The target is the bacterial ribonuclease VapC: MKDKVLVDTPVWIEFFRGGNDPVSASLKPLLVRNSAAVSGIVVTELYRGAKGERELRFLMKFLEAVDYIKTDEEVYNKAGSMGHNLSKQGIHIGAVDLIIAQTALEHRMSLYSLDRHFERIAEHYPLKLFQ

The starting nanobody, numbered sequentially along its chain, is: QVQLVEYGGGSVQAGGYLRLSCVASGSIYSFYARGWYRQAPGKERELVASINEVDITIYADSVKGRFTISRDNAKNTVYLQMNSLKPEDTAVYYCAALKWGGGNRDYWGQGTQVTVSS

The two are predicted to dock like this:
């Protein structure tokens, strides 16, 4: 999916909090242009974190309008290999972040996240970070 | 602080229409959605419709196709167009501004009565 931005969980959460902050200002145009995308593991984190059925129902409806990026076996395998290689260099990335980063790499998408661990990954892999 | 004031309630015969409006004082960007809830006597308050800042809408199944929610950010106002009204739509309608992270931080209007007679 060309011109799509894969959006990580903390970015969604900050947007839903509705603050007048840079995250909301940068994500809103992506949503209006239909350029935002979500992966399955981020959907899992968002649903798991919802406070009550009202928030869960909102997320289900909201995410219907957002492109869903599937993660297949090859991505899981490559994410594991990436984690192994990074750990040899003293860089320890959790499995969820490795899967998210590899999903963005596999689909040639920019990744929008607030987690500085992705900056460490981008130093060693051609991961593009949305600014 | 946000204050919400509802307008447009009243009495109408079945098949009629009403348009509710909710004017907010304060920043609408601090909420993930604004919307309308209703409460009939002896029943729990239920969602009617909500809209967020990128115009994603949610409707209760009972009103889908008959009610339309919209917003006008310049006037800090949310509207509910209610068409093809039925007696079961009779309720007090509350405007709400919904906060992420739990419902006890939401802001509510005082409510406006909608009565649909057969």
């Amino acid at each position: 999916m060309k011109d799509k931005v894969l959006v990580d969980t903390p970015v969604w959460i900050e947007f839903f909090r509705g603050g007048n902050d840079p995250v909301s200002a940068s994500l809103k145009p992506l949503l209006v242009r239909n350029s935002a995308a979500v992966s399955g593991i981020v959907v899992t984190e968002l649903y798991r974190g919802a406070k009550g059925e009202r928030e869960l129902r909102f997320l289900m409806k909201f995410l219907e309008a957002v492109d869903y990026i599937k993660t297949d076996e090859e991505v899981y395998n490559k994410a594991g290999s990436m984690g192994h290689n990074l750990s040899k260099q003293g860089i320890h990335i959790g499995a969820v972040d490795l899967i998210i980063a590899q999903t963005a790499l596999e689909h040639r998408m920019s990744l929008y996240s607030l987690d500085r661990h992705f900056e460490r990954i981008a130093e060693h892999y051609p991961l593009k970070l949305f600014q | 602080q946000v204050q919400l004031v509802e307008y447009g309630g009243g009495s109408v015969q079945a098949g009629g229409y009403l348009r509710l409006s909710c004017v907010a004082s304060g920043s609408i960007y601090s909420f993930y959605a604004r919307g309308w809830y209703r409460q009939a006597p002896g029943k729990e308050r239920e969602l009617v419709a909500s809209i967020n800042e990128v115009d994603i809408t949610i409707y209760a199944d009972s009103v889908k196709g008959r009610f339309t929610i919209s917003r006008d950010n310049a006037k800090n106002t949310v509207y509910l167009q209610m068409n093809s009204l039925k007696p079961e739509d009779t309720a007090v309608y509350y405007c709400a501004a919904l906060k992420w992270g739990g419902g006890n931080r939401d802001y509510w209007g005082q409510g406006t009565q909608v009565t649909v007679s057969s």

All structures and outcomes described here are model predictions, and none comes from an experiment.

## Design 1: Gly101→Phe

Gly101, in the binder's CDR3 loop, hydrogen-bonds through its backbone to target Glu55. What happens when Gly101→Phe gives it an aromatic ring?

Result: The change is expected to reduce affinity sharply, and the starting sequence remains the working design. The model cannot place this variant reliably. Perhaps the loop, with its present neighbours, cannot accommodate the ring.

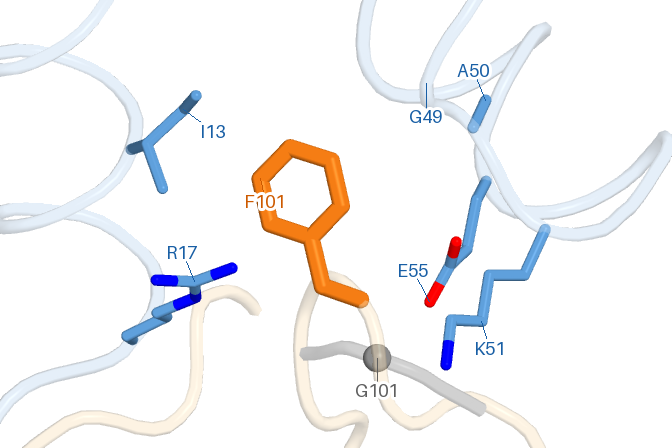
Gly101→Phe near target Ile13, Arg17 and Glu55, with the old side chain gray, the new one orange and target residues blue. These views use one predicted model apiece and draw its polar contacts as dashes; the text counts only contacts that most of the models share.

## Design 2: Phe31→Asp

Binder Phe31, in CDR1, only grazes target Phe16. How does the design respond to Phe31→Asp, which trades the ring for a small acid?

Result: It is far less likely to bind, by the model, so Phe31 stays. No dependable binding arrangement emerges, and the faint original contact does not explain so large a loss.

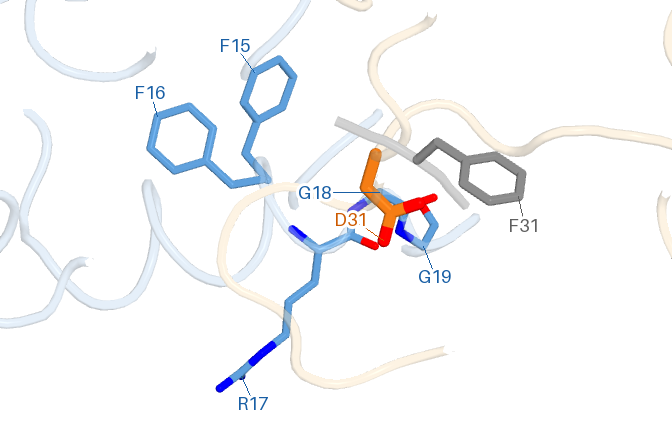
Phe31→Asp, overlaid on the earlier design's pose, beside target Phe15, Phe16 and Arg17.

## Design 3: Gly102→Thr

The backbone of Gly102 in CDR3 also hydrogen-bonds to target Glu55. What does a small, branched side chain do here, as in Gly102→Thr?

Result: A large drop in affinity is expected, and the change is discarded. The binder's position is uncertain. Threonine allows fewer backbone shapes than glycine, which may matter in this version of the loop.

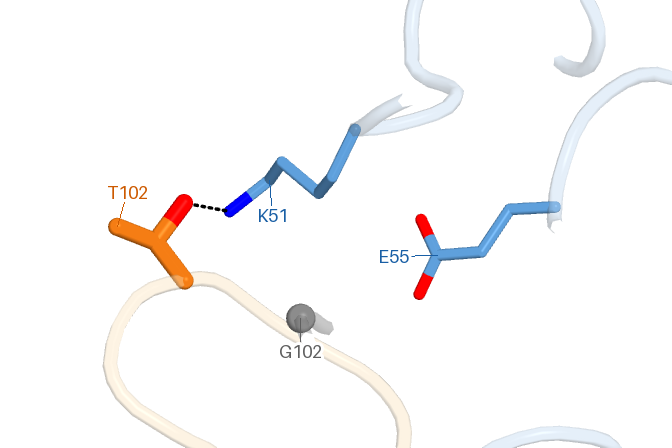
Gly102→Thr with target Lys51 and Glu55.

## Design 4: Ile56→Val

Ile56 in CDR2 rests against target Lys61 and Phe62. What follows when Ile56→Val shortens it by one carbon?

Result: This is expected to enhance affinity, and Val56 enters the working design. Valine touches the same target residues, so the contacts offer no clear explanation. The smaller hydrophobic group may simply fit more comfortably.

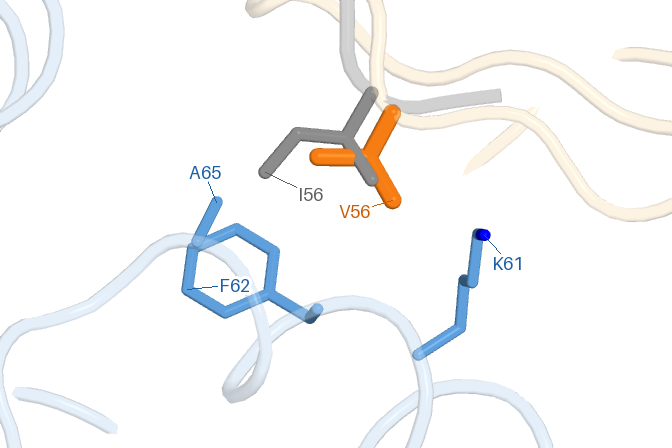
Ile56→Val beside target Lys61, Phe62 and Ala65.

## Design 5: Positions 32, 58, 100 and 102

Tyr32 in CDR1 touches target Phe16 and Phe58 and hydrogen-bonds to Arg54, while Ile58 in CDR2 meets target Arg57, Phe58 and Lys61. In CDR3, Trp100 lies against target Phe16, Arg17, Glu55, Phe58 and Leu59, and binder Gly102 bonds to that same Glu55. How do Tyr32→Asn, Ile58→Val, Trp100→Ile and Gly102→Thr fare together?

Result: By the model, binding becomes much less likely, and none is kept. There is no trustworthy complex to inspect. Removing two aromatic side chains plausibly costs packing, but no single change can be blamed.

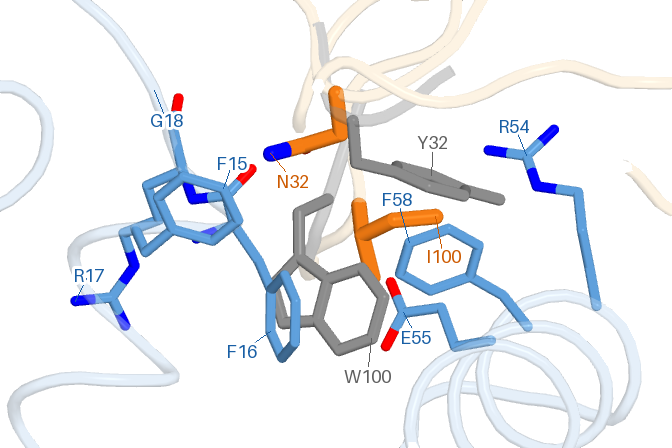
Trp100→Ile and Tyr32→Asn, superimposed on the earlier pose, with target Phe16, Arg54, Glu55 and Phe58.

## Design 6: Gly101→Phe with Val56

Binder Gly101 still makes its backbone bond to target Glu55. What does Gly101→Phe do now that the binder carries Val56?

Result: Again it is expected to reduce affinity greatly, and glycine stays. The model settles on no clear placement, suggesting that the shorter CDR2 side chain does little to help CDR3 house the ring.

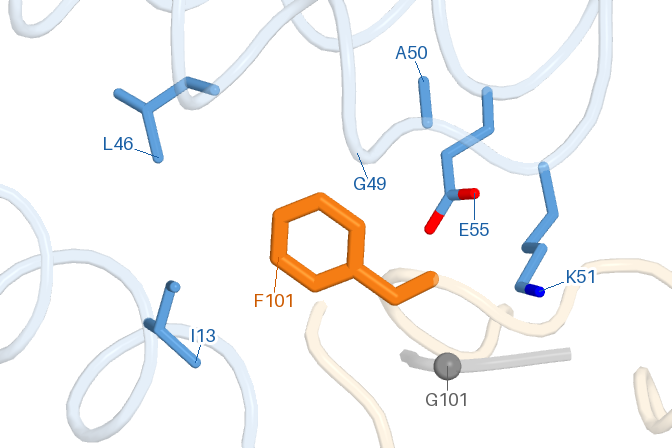
Gly101→Phe among target Ile13, Leu46, Gly49 and Glu55.

## Design 7: Gly103→Asp

Gly103 in CDR3 has no lasting contact with the target. Does adding a negative charge through Gly103→Asp matter?

Result: The variant is more likely to bind, by the model, and becomes the working design. Asp103 has no consistent partner either, so direct contacts do not account for the gain. It might influence the loop's shape or complement the positive charges on this face of the target.

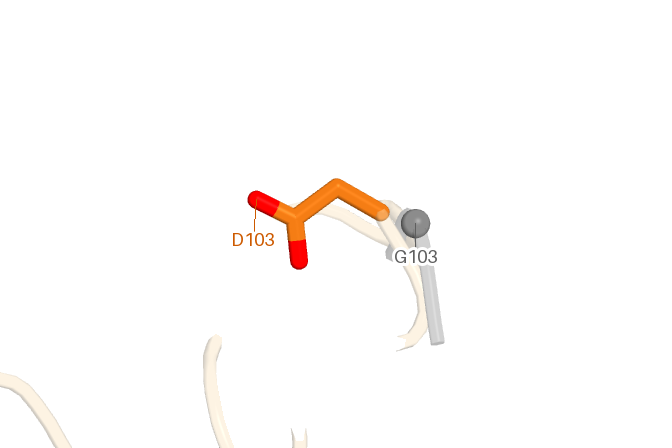
Gly103→Asp, with no target residue near enough to be drawn.

## Design 8: Trp100→Phe

Binder Trp100 spreads across target Phe16, Arg17, Glu55, Phe58 and Leu59. What is the effect of a smaller aromatic, Trp100→Phe?

Result: Expected affinity falls steeply, so the working design retains tryptophan. Phe100 reaches the same residues, and binder Val54 gains a contact with target Phe62, so lost partners are not the explanation. In this loop, the smaller ring may fill the space less completely.

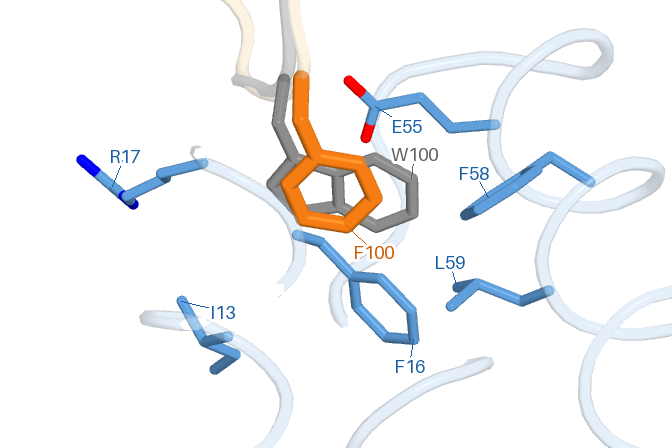
Trp100→Phe with target Phe16, Arg17, Glu55, Phe58 and Leu59.

## Design 9: Ile58→Val

Binder Ile58 leans on target Arg57, Phe58 and Lys61. How does trimming it with Ile58→Val affect the design?

Result: The model finds it about as likely to bind as before, and Ile58 is retained. Val58 loses touch with target Arg57 but still meets Phe58 and Lys61, which suggests that the extra carbon contributes little.

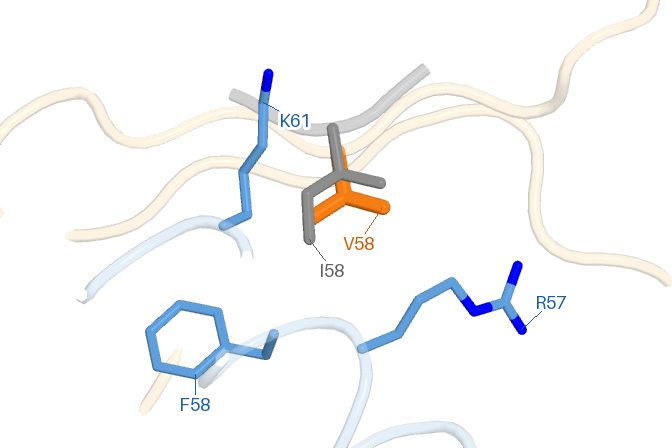
Ile58→Val next to target Arg57, Phe58 and Lys61.

## Design 10: Positions 52, 53, 101 and 102

In CDR2, Asn52 touches target Phe58, and binder Glu53 forms a salt bridge with target Lys28. In CDR3, Gly101 and Gly102 bond to target Glu55. What comes of combining Asn52→Met, Glu53→Gln, Gly101→Lys and Gly102→His?

Result: The set is expected to reduce affinity severely and is dropped. The complex is too uncertain to interpret. Neutralizing a salt-bridge partner and crowding the glycine stretch are both possible causes.

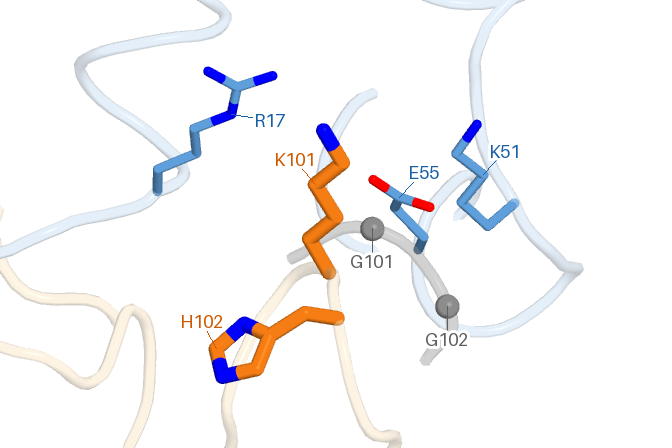
Gly101→Lys and Gly102→His near target Arg17, Lys51 and Glu55.

## Design 11: Gly101→Phe with Val56 and Asp103

Binder Gly101, bonded to target Glu55, now has Asp103 two positions along its loop. How does Gly101→Phe behave in this setting?

Result: Binding is once more far less likely, by the model, and the working design stands. With no reliable placement, it appears that Asp103 is not enough to make the loop accept the ring.

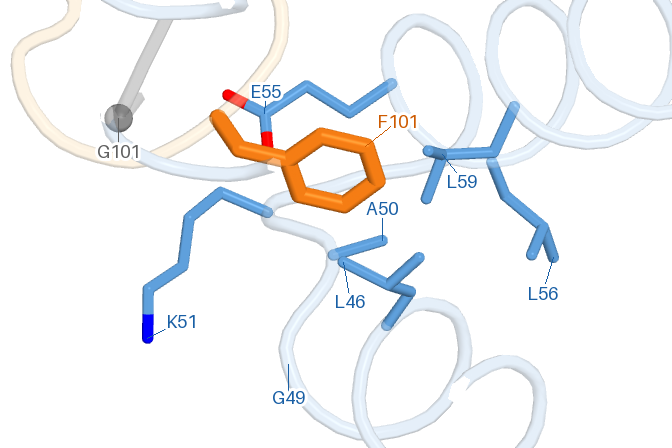
Gly101→Phe, mapped onto the earlier pose, with target Leu46, Gly49, Glu55 and Leu59.

## Design 12: Positions 31, 56, 98 and 99

Binder Phe31 brushes target Phe16, Arg17 and Gly18, and binder Val56 contacts target Lys61 and Phe62. In CDR3, Leu98 lies against target Arg54, to which the backbone of binder Lys99 hydrogen-bonds. What do Phe31→Leu, Val56→Leu, Leu98→Val and Lys99→Leu do together?

Result: They are expected to lower affinity by a wide margin, and all are set aside. The model finds no convincing fit. Hydrophobic side chains differ in shape, so several swaps could disturb packing, though their effects cannot be separated.

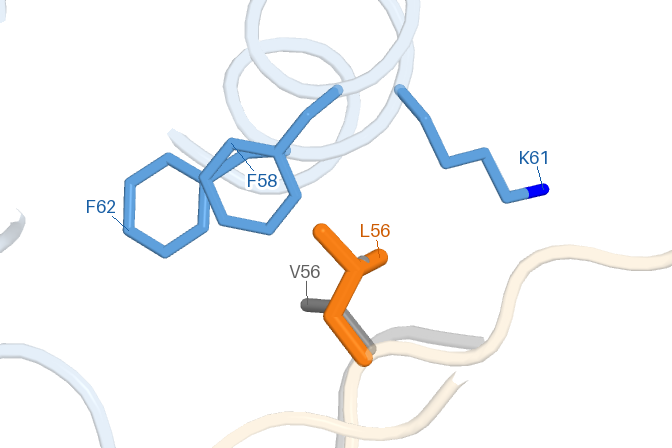
Val56→Leu, overlaid on the earlier pose, beside target Phe58, Lys61 and Phe62.

## Design 13: Gly101→Asp

Binder Gly101 engages target Glu55 through its backbone alone. What happens when Gly101→Asp adds an acidic side chain?

Result: The design is less likely to bind, by the model, and is not adopted. Asp101 keeps the backbone bond and gains a salt bridge with target Arg17, but it also brings negative charge close to Glu55. That repulsion may outweigh the new attraction.

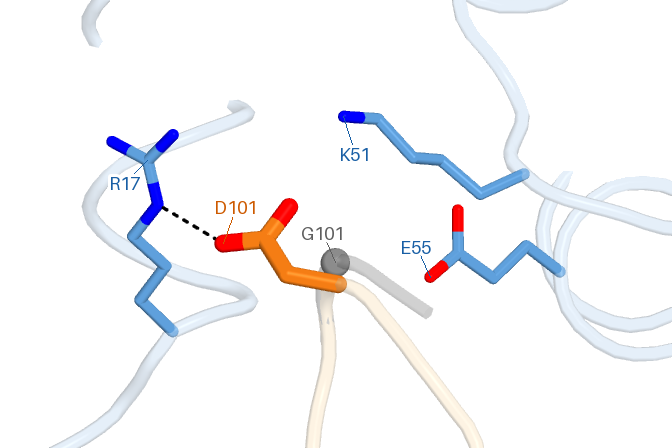
Gly101→Asp with target Arg17, Lys51 and Glu55.

## Design 14: Positions 30, 31, 32 and 98

Ser30 and Phe31 in CDR1 lightly touch the target around Arg17 and Gly18. Binder Tyr32 engages target Phe16, Phe58 and Arg54, the last also contacted by binder Leu98. How does the design fare with Ser30→Leu, Phe31→Pro, Tyr32→His and Leu98→Ile?

Result: A major loss of affinity is expected, leaving the working design unchanged. No well-defined complex is predicted. Proline might distort CDR1, and histidine offers less hydrophobic surface than tyrosine, but neither effect is isolated.

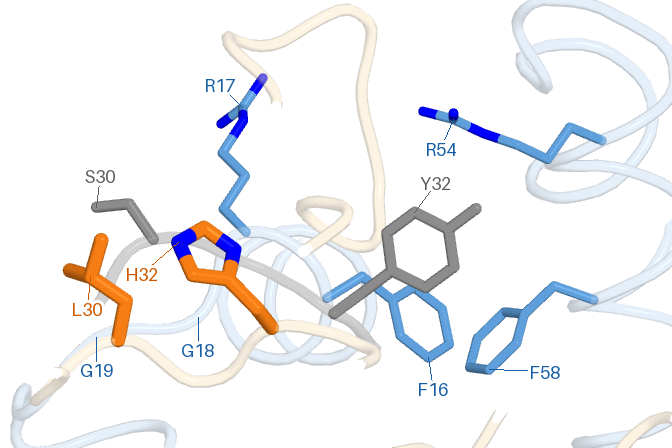
Ser30→Leu and Tyr32→His, placed on the earlier pose, near target Phe16, Arg17, Arg54 and Phe58.

## Design 15: Tyr32→Asn

Binder Tyr32 sits against target Phe16 and Phe58 while hydrogen-bonding to Arg54. What does Tyr32→Asn, a small polar replacement, do alone?

Result: By the model, it makes binding far less likely, so Tyr32 stays. The binder's placement is doubtful, but asparagine probably cannot replace the ring's packing. This change could have sufficed to cause the loss in design 5.

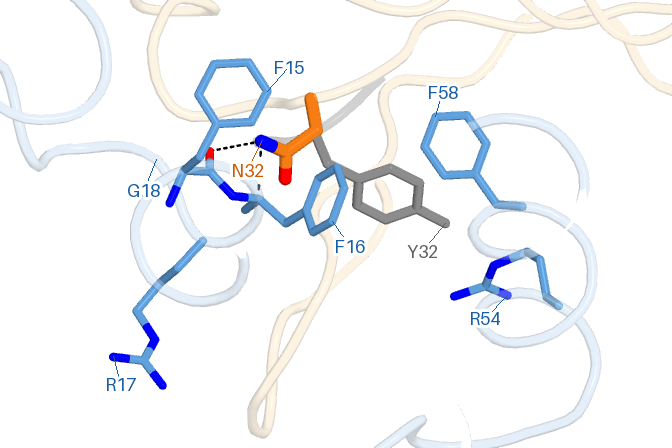
Tyr32→Asn with target Phe15, Phe16, Arg54 and Phe58.

## Design 16: Positions 57, 101, 102 and 106

Thr57 in CDR2 just reaches target Lys61. In CDR3, Gly101 and Gly102 bond to target Glu55, and binder Asp106 forms a salt bridge with target Arg54. What follows from Thr57→Trp, Gly101→Glu, Gly102→Glu and Asp106→Trp?

Result: The combination is expected to reduce affinity heavily and is not carried forward. Its binding geometry is unresolved. Acids near Glu55 may be repelled, as suspected in design 13, and tryptophan cannot preserve the salt bridge.

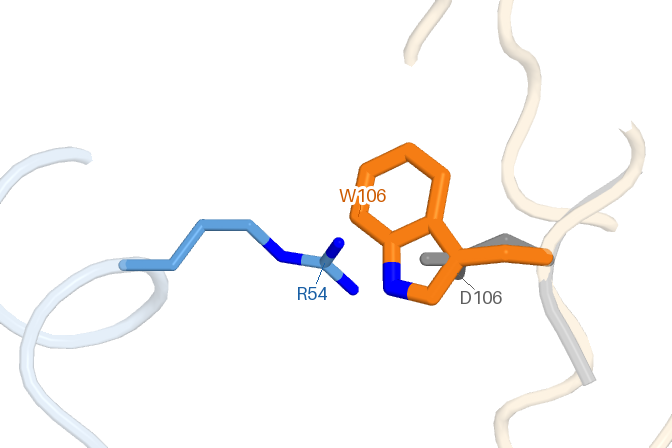
Asp106→Trp, superimposed on the earlier pose, beside target Arg54.

## Design 17: Positions 99 to 102

The backbone of binder Lys99 bonds to target Arg54, and those of binder Gly101 and Gly102 to target Glu55. Between them in CDR3, Trp100 covers target Phe16, Arg17, Glu55, Phe58 and Leu59. What happens with Lys99→Arg, Trp100→Phe, Gly101→Phe and Gly102→Thr?

Result: Together they are expected to enhance affinity, and all four join the working design. Arg99 keeps its backbone bond, and Phe100 keeps tryptophan's partners except Arg17. Phe101 still bonds to Glu55 while nestling against target Ile13, Phe16, Leu46, Gly49 and Leu59. Thr102 loses its Glu55 bond and only skims target Lys51.

The binder also shifts. Its Tyr32 gains target Phe15 but loses the hydrogen bond to Arg54. In the framework, Tyr37 now touches target Arg54, and binder Glu44 forms a salt bridge with target Arg57. Binder Asn52 and Val54 let go of target Phe58 and Leu31, respectively.

Trp100→Phe, Gly101→Phe and Gly102→Thr are each strongly disfavored alone. Possibly the smaller ring at 100 lets Phe101 reach the hydrophobic patch in a reshaped loop, but the credit belongs to the combination.

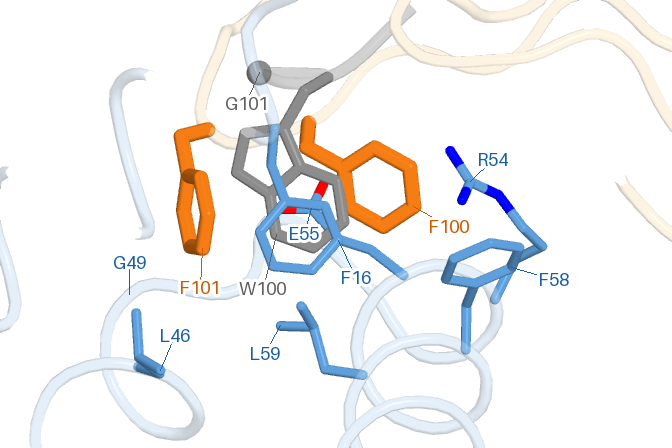
Trp100→Phe and Gly101→Phe among target Phe16, Leu46, Gly49, Glu55, Phe58 and Leu59.

## The final design

Design 17 is the best overall, and is far more likely to bind than the starting nanobody, by the model. It carries Ile56→Val, Lys99→Arg, Trp100→Phe, Gly101→Phe, Gly102→Thr and Gly103→Asp.

Its sequence is: QVQLVEYGGGSVQAGGYLRLSCVASGSIYSFYARGWYRQAPGKERELVASINEVDVTIYADSVKGRFTISRDNAKNTVYLQMNSLKPEDTAVYYCAALRFFTDNRDYWGQGTQVTVSS

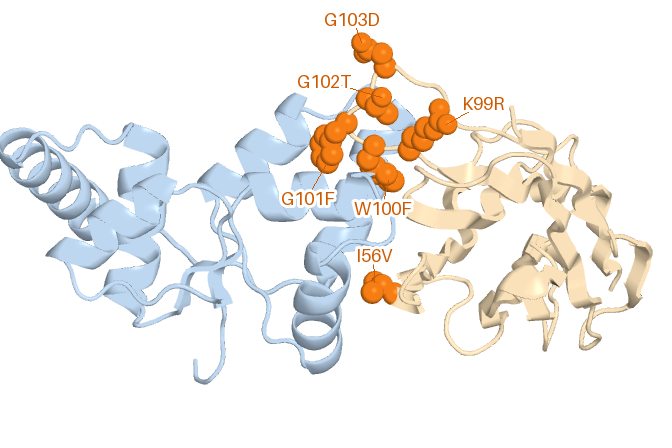
The whole final complex, with the target pale blue, the binder pale orange and side chains that differ from the start as orange spheres.

## What this target wants

The predictions favor aromatic side chains at binder positions 32, 100 and 101, covering the target's hydrophobic surface around Phe16, Phe58 and Leu59. The Phe100 and Phe101 pair is favored in the company of Arg99 and Thr102, whereas the loop with glycines at 101 and 102 prefers Trp100. Aliphatic residues complete the packing: binder Val54 and Val56 end up near target Lys28, and binder Ile58 and Leu98 against target Phe58.

Around this core, the favored binder makes backbone hydrogen bonds from positions 99 and 101 to target Arg54 and Glu55. Its acids Glu44, Asp61, Asp103 and Asp106 pair in the final model with target Arg57, Lys61, Lys51 and Arg54, respectively.

The predictions argue against aspartate at binder position 31, asparagine in place of Tyr32, and an acid close to target Glu55. They also disfavor every single change tried at positions 100 to 102, a stretch best treated as one unit.